The target is an F5/8 type C domain-containing protein from Pseudomonadota.

Target sequence, possibly a single domain: MAKILVTKYENQADATVCEVAYESQADLCWYETPYEQQAQGDAKWLFVDYESQASFKIFKVKYEGQADIKAFQVKYPEQAGWRNAAHKFVGKMG

Starting nanobody, numbered sequentially along the chain: QVQLQESGGGLVQPGGSLRLSCAASGTIFSLSSMGWYRQAPGKERELVASITSQGIPVYAESVEGRFTISRDNVKNTLYLQMNSLKPEDTAMYYCRDRTRDSWGQGTQVTVSS

All structures and binding outcomes here are predictions from a modelled interface, not measurements.

## Design 1: R98Y

With the starting nanobody as the baseline, what does R98Y in CDR3 do?

Result: A large predicted loss. The binder's Arg98 lies against target Phe47, hydrogen-bonds to its backbone and forms a salt bridge with target Asp49. With tyrosine, the nanobody cannot be placed reliably. A ring offers packing but no positive charge, which may explain the loss.

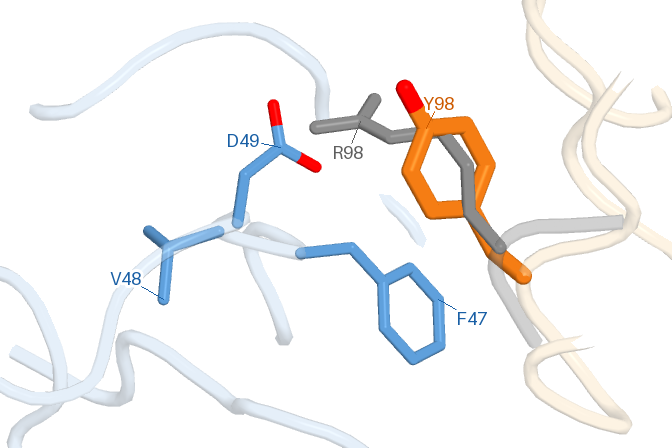
R98Y overlaid on the baseline pose, with the old side chain gray, the new one orange and target Phe47, Val48 and Asp49 blue. Dashes in these pictures mark polar contacts in a single prediction; a bond that most other predictions lack is treated as absent in the text.

## Design 2: S33N

How does S33N in CDR1 fare?

Result: It ranks far lower. The binder's Ser33 hydrogen-bonds to target Glu32 and rests against target Phe47. Asparagine can also form hydrogen bonds, yet no dependable binding mode emerges, suggesting that space is limited here.

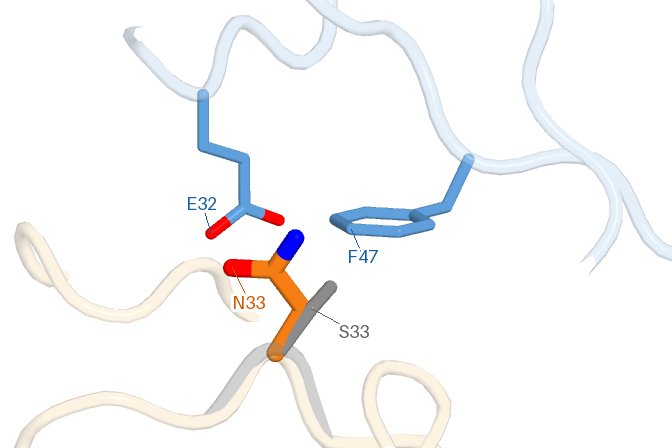
S33N overlaid on the baseline pose beside target Glu32 and Phe47.

## Design 3: S53T

What follows from adding a methyl group in CDR2 with S53T?

Result: Predicted binding is much weaker. The binder's Ser53 hydrogen-bonds to target Glu32 and Gln73 through its side chain, and to Glu32 through its backbone. Threonine keeps the backbone and Gln73 bonds but loses the side-chain bond to Glu32. Binder Leu31 also stops packing against Gln73. The methyl probably disturbs a closely fitted polar network.

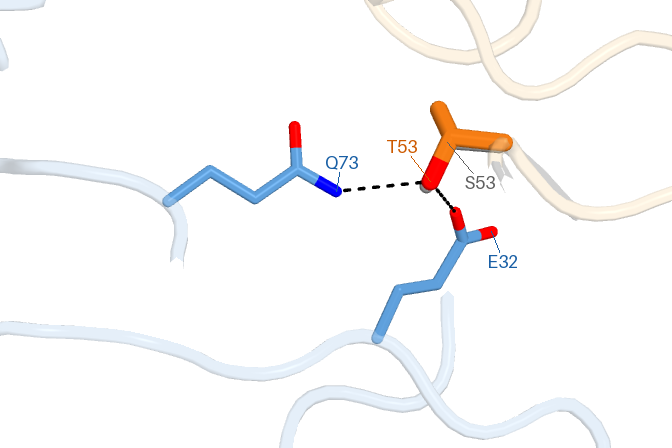
S53T with target Glu32 and Gln73.

## Design 4: T52D and R100N

How does T52D in CDR2 rank when paired with R100N in CDR3?

Result: Far worse. In the baseline, Thr52 sits against target Glu32 and Pro34, while Arg100 forms a salt bridge with target Glu19. The new contacts are uncertain. Aspartate could repel Glu32, but this design cannot separate the substitutions.

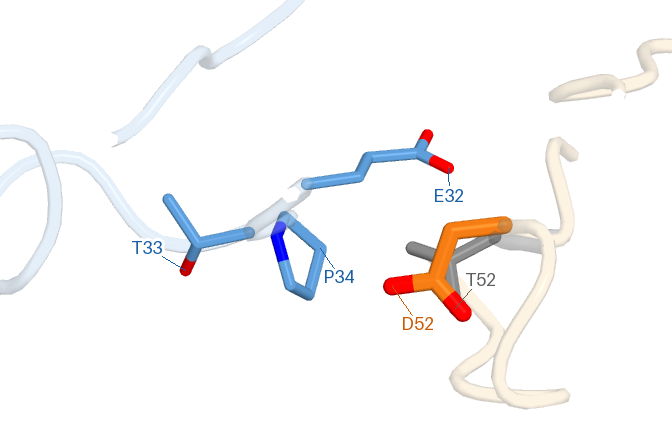
T52D superimposed on the baseline pose near target Glu32, Thr33 and Pro34.

## Design 5: S33V and S53E

What happens with S33V in CDR1 and S53E in CDR2?

Result: The pair is predicted to be very harmful. Both binder serines hydrogen-bond to target Glu32, and no convincing complex is modelled without them. Valine has no hydroxyl and glutamate brings a like charge, so either could be responsible.

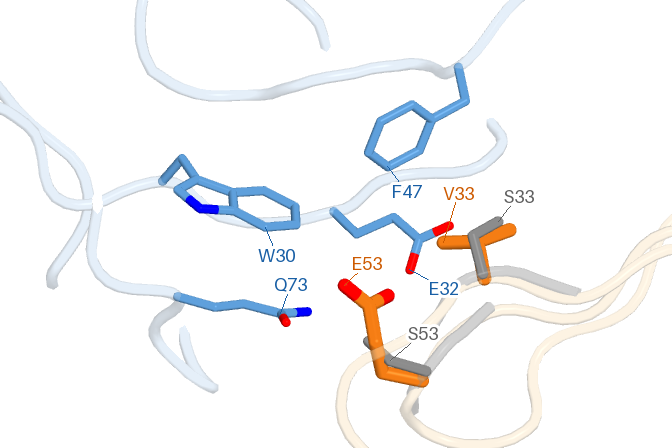
S33V and S53E overlaid on the baseline pose with target Trp30, Glu32, Phe47 and Gln73.

## Design 6: R98W

Where does R98W in CDR3 rank?

Result: Much lower than the baseline, with no reliable placement. Tryptophan has a broad surface and a hydrogen-bond donor, but cannot reproduce arginine's salt bridge to target Asp49. Its rigid ring may also fit poorly beside target Phe47.

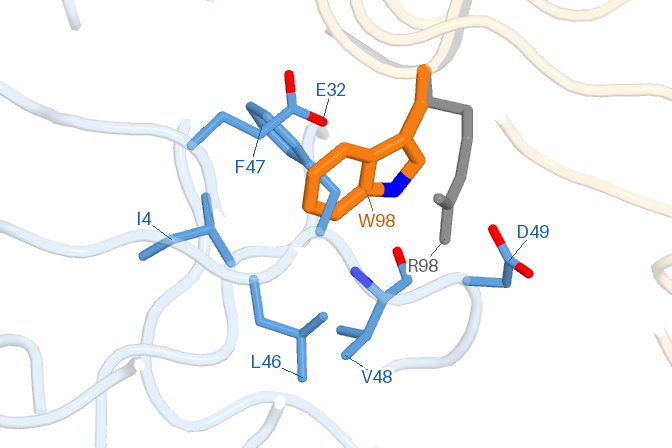
R98W superimposed on the baseline pose among target residues including Phe47, Val48 and Asp49.

## Design 7: S33H

What is the effect of S33H in CDR1?

Result: Predicted binding is far weaker. Histidine replaces the small serine that contacts target Glu32 and Phe47, and the binding geometry becomes uncertain. As with asparagine, hydrogen-bonding ability seems unable to compensate for extra bulk.

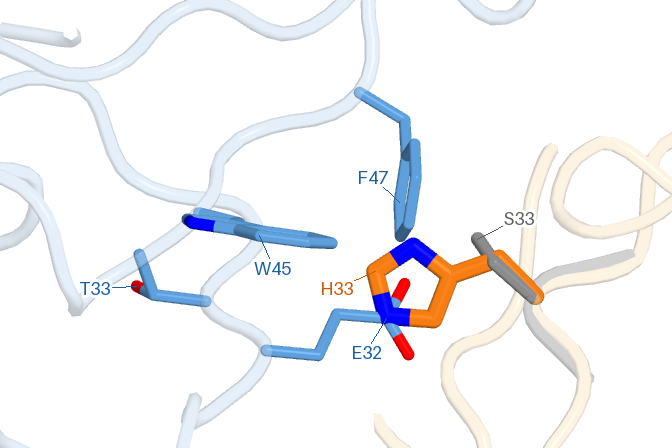
S33H overlaid on the baseline pose with target Glu32, Thr33, Trp45 and Phe47.

## Design 8: R96L

How does R96L in CDR3 compare with the baseline?

Result: It ranks far worse. The binder's Arg96, like Arg98, forms a salt bridge with target Asp49. Leucine is nonpolar and yields no trustworthy arrangement, suggesting that Arg98 alone is not enough at this acidic site.

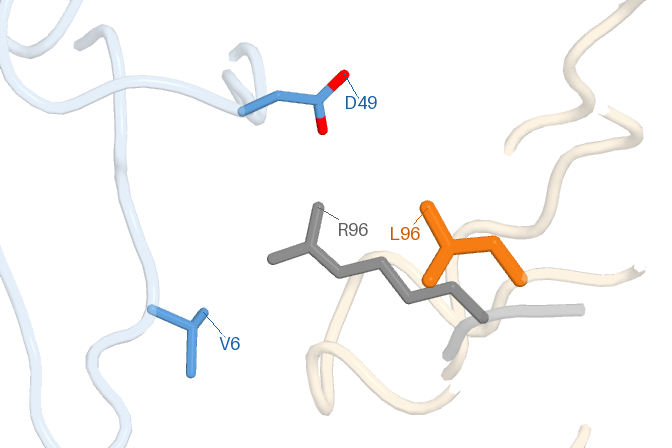
R96L with target Val6 and Asp49.

## Design 9: Q54T and R98K

What do Q54T in CDR2 and R98K in CDR3 do together?

Result: They bring a large predicted loss and leave the interface unresolved. The binder's Gln54 only grazes target Val74 and Lys75, whereas Arg98 is closely engaged with target Phe47 and Asp49. Lysine keeps the charge but lacks arginine's flat, hydrogen-bonding guanidinium group. That may matter, although Q54T could contribute too.

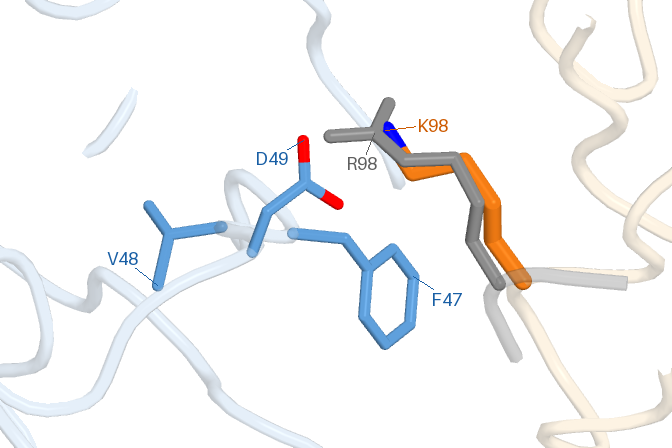
R98K with target Phe47, Val48 and Asp49.

## Design 10: Q54T and V58E

What if Q54T is instead paired with V58E, also in CDR2?

Result: The design ranks much lower. The binder's Val58 makes a nonpolar contact with target Pro34, a setting that probably suits charged glutamate poorly. The new pose is too uncertain to confirm this, and the effect of V58E is not isolated.

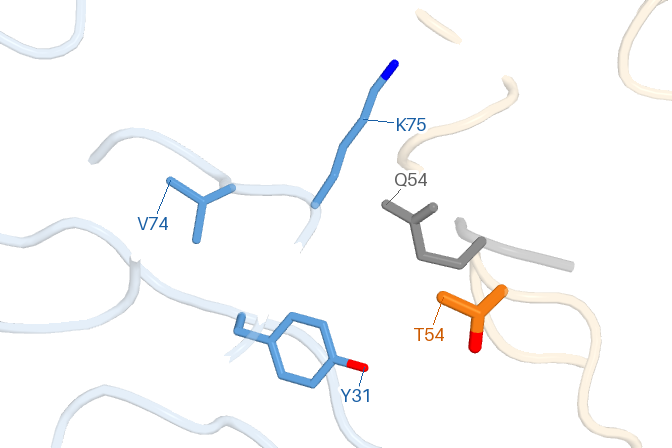
Q54T with target Tyr31, Val74 and Lys75.

## Design 11: T52R and R96N

How does the nanobody respond to T52R in CDR2 with R96N in CDR3?

Result: Its predicted binding is much weaker, and no clear docking emerges. A long arginine replaces the compact threonine beside target Glu32 and Pro34, while asparagine removes a charged partner of target Asp49. Crowding, the missing salt bridge or both could be the cause.

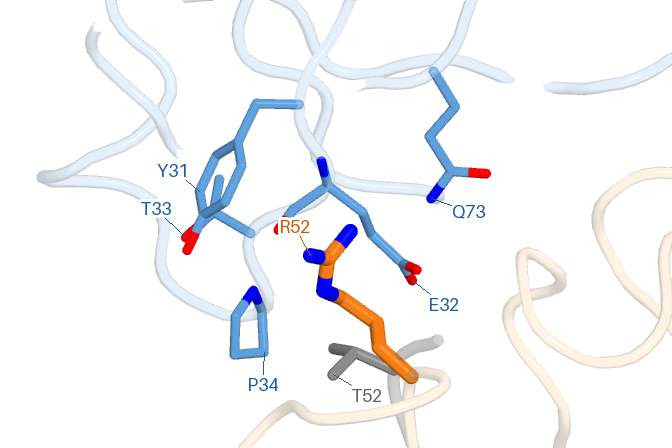
T52R overlaid on the baseline pose near target residues including Glu32, Pro34 and Gln73.

## Design 12: Q54T

What does Q54T do alone?

Result: It is predicted to be harmful, though less so than the pairs containing it. Glutamine brushes target Val74 and Lys75, and threonine brushes only Lys75. Such faint contacts do not readily explain the loss. The steeper drops in designs 9 and 10 suggest that R98K and V58E each add harm.

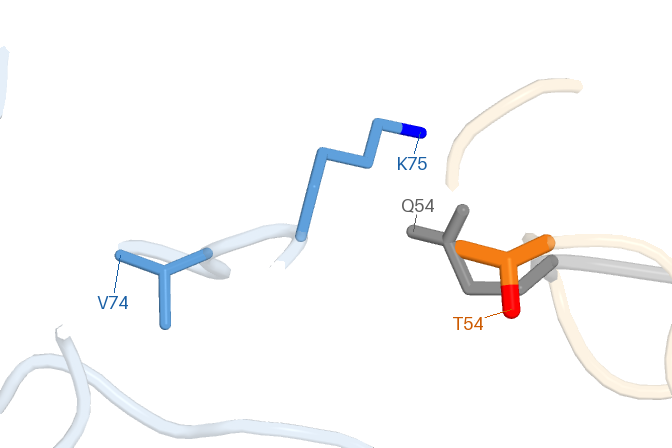
Q54T with target Val74 and Lys75.

## Design 13: L31T and R98F

Where does L31T in CDR1 with R98F in CDR3 rank?

Result: Far lower, without a credible model of the complex. Threonine shortens the binder side chain that meets target Gln73. Phenylalanine cannot supply arginine's hydrogen bond to target Phe47 or its salt bridge to Asp49. The loss matches the other aromatic substitutions at position 98, but L31T may share the blame.

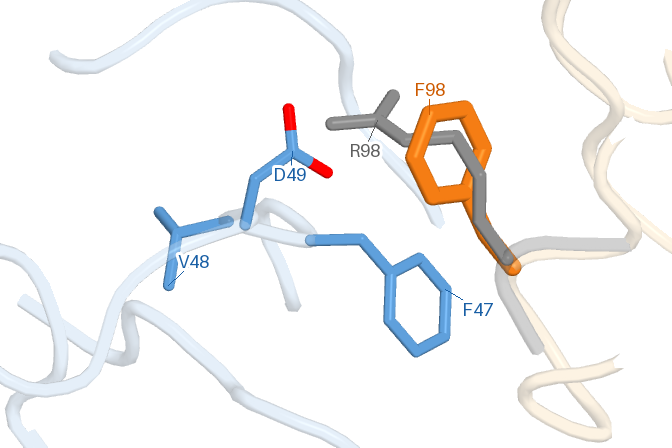
R98F superimposed on the baseline pose with target Phe47, Val48 and Asp49.

## Design 14: T99S and D101N

What comes of combining T99S and D101N in CDR3?

Result: A predicted gain, and both substitutions enter the baseline. The binder's Ser99 keeps the backbone hydrogen bond that threonine makes to target Lys60. Asn101 retains aspartate's packing against target Val6 and adds a hydrogen bond to that residue's backbone. An amide can donate a hydrogen bond where a carboxylate cannot, which plausibly explains the gain, though neither substitution is tested alone.

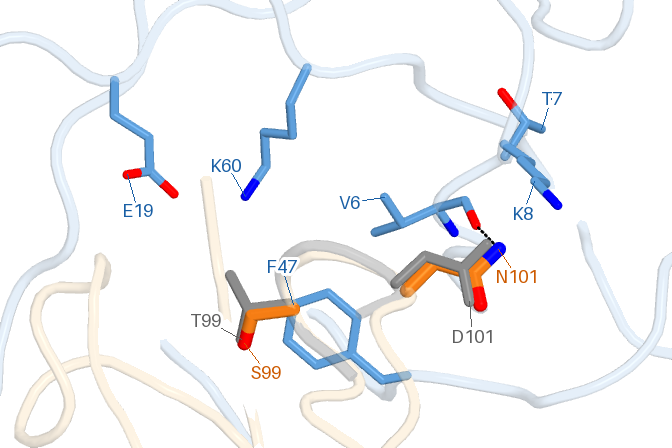
T99S and D101N among target residues including Val6, Glu19 and Lys60.

## Design 15: R100N

How does R100N in CDR3 fare on this new baseline?

Result: It ranks higher and is carried forward. The binder's Arg100 forms a salt bridge with target Glu19 but also lies near the positive charge of target Lys60. Neutral asparagine makes only light contact with target Val6 and Lys60, so relief from repulsion may outweigh the lost bridge. This points to T52D as the likelier problem in design 4, although the baseline differs.

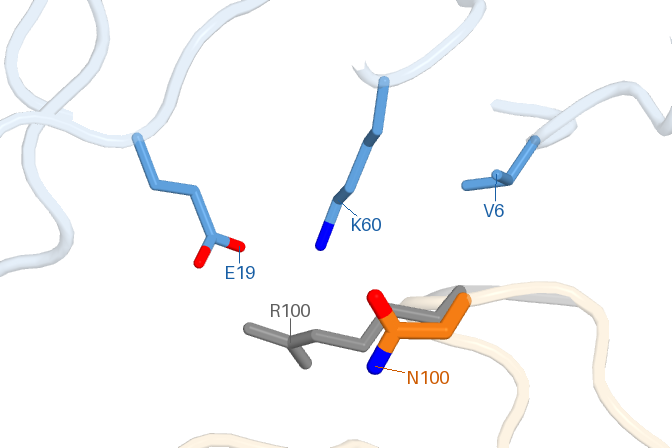
R100N with target Val6, Glu19 and Lys60.

## Design 16: R98E

What does reversing a CDR3 charge with R98E do?

Result: It is predicted to be very harmful, so the baseline stands. The baseline's Arg98 still engages target Phe47 and Asp49, and glutamate leaves the nanobody without a well-defined position. Its side chain cannot donate the hydrogen bond to Phe47 and would be expected to repel Asp49.

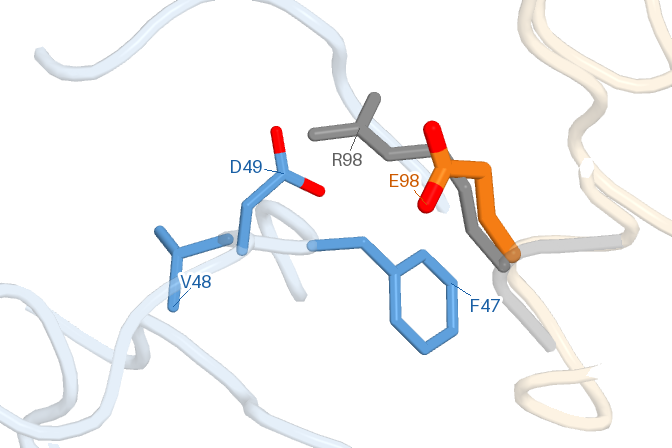
R98E overlaid on the baseline pose with target Phe47, Val48 and Asp49.

## What the target wants from a binder

The best design carries T99S, R100N and D101N. It ranks far better than the starting nanobody, and its interface is predicted with moderate confidence.

Final sequence: QVQLQESGGGLVQPGGSLRLSCAASGTIFSLSSMGWYRQAPGKERELVASITSQGIPVYAESVEGRFTISRDNVKNTLYLQMNSLKPEDTAMYYCRDRSNNSWGQGTQVTVSS

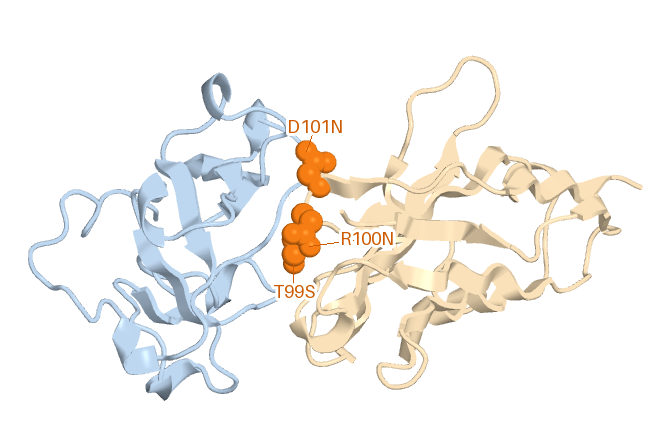
The final complex, with the target pale blue, the binder pale orange and the side chains changed from the start as orange spheres.

The predictions favor arginine at binder positions 96 and 98, paired with target Asp49, which also accepts a hydrogen bond from framework Tyr37. Around target Glu32, they favor small hydroxyl side chains at binder Ser33 and Ser53. The binder's uncharged Thr52, Ile56 and Val58 cover target Pro34, with Ile56 also reaching Tyr35. Glutamine is preferred to threonine at binder position 54, and in the final model it hydrogen-bonds to the backbone of target Lys75. Near target Val6 and Lys60, the favored binder stretch is neutral and polar: Ser99, Asn100 and Asn101.

The predictions argue against replacing Arg96 or Arg98, enlarging Ser33 or Ser53, or keeping arginine at position 100 near target Lys60. Acidic residues at binder positions 52, 53 and 58 also look unfavorable, though that evidence comes only from paired substitutions.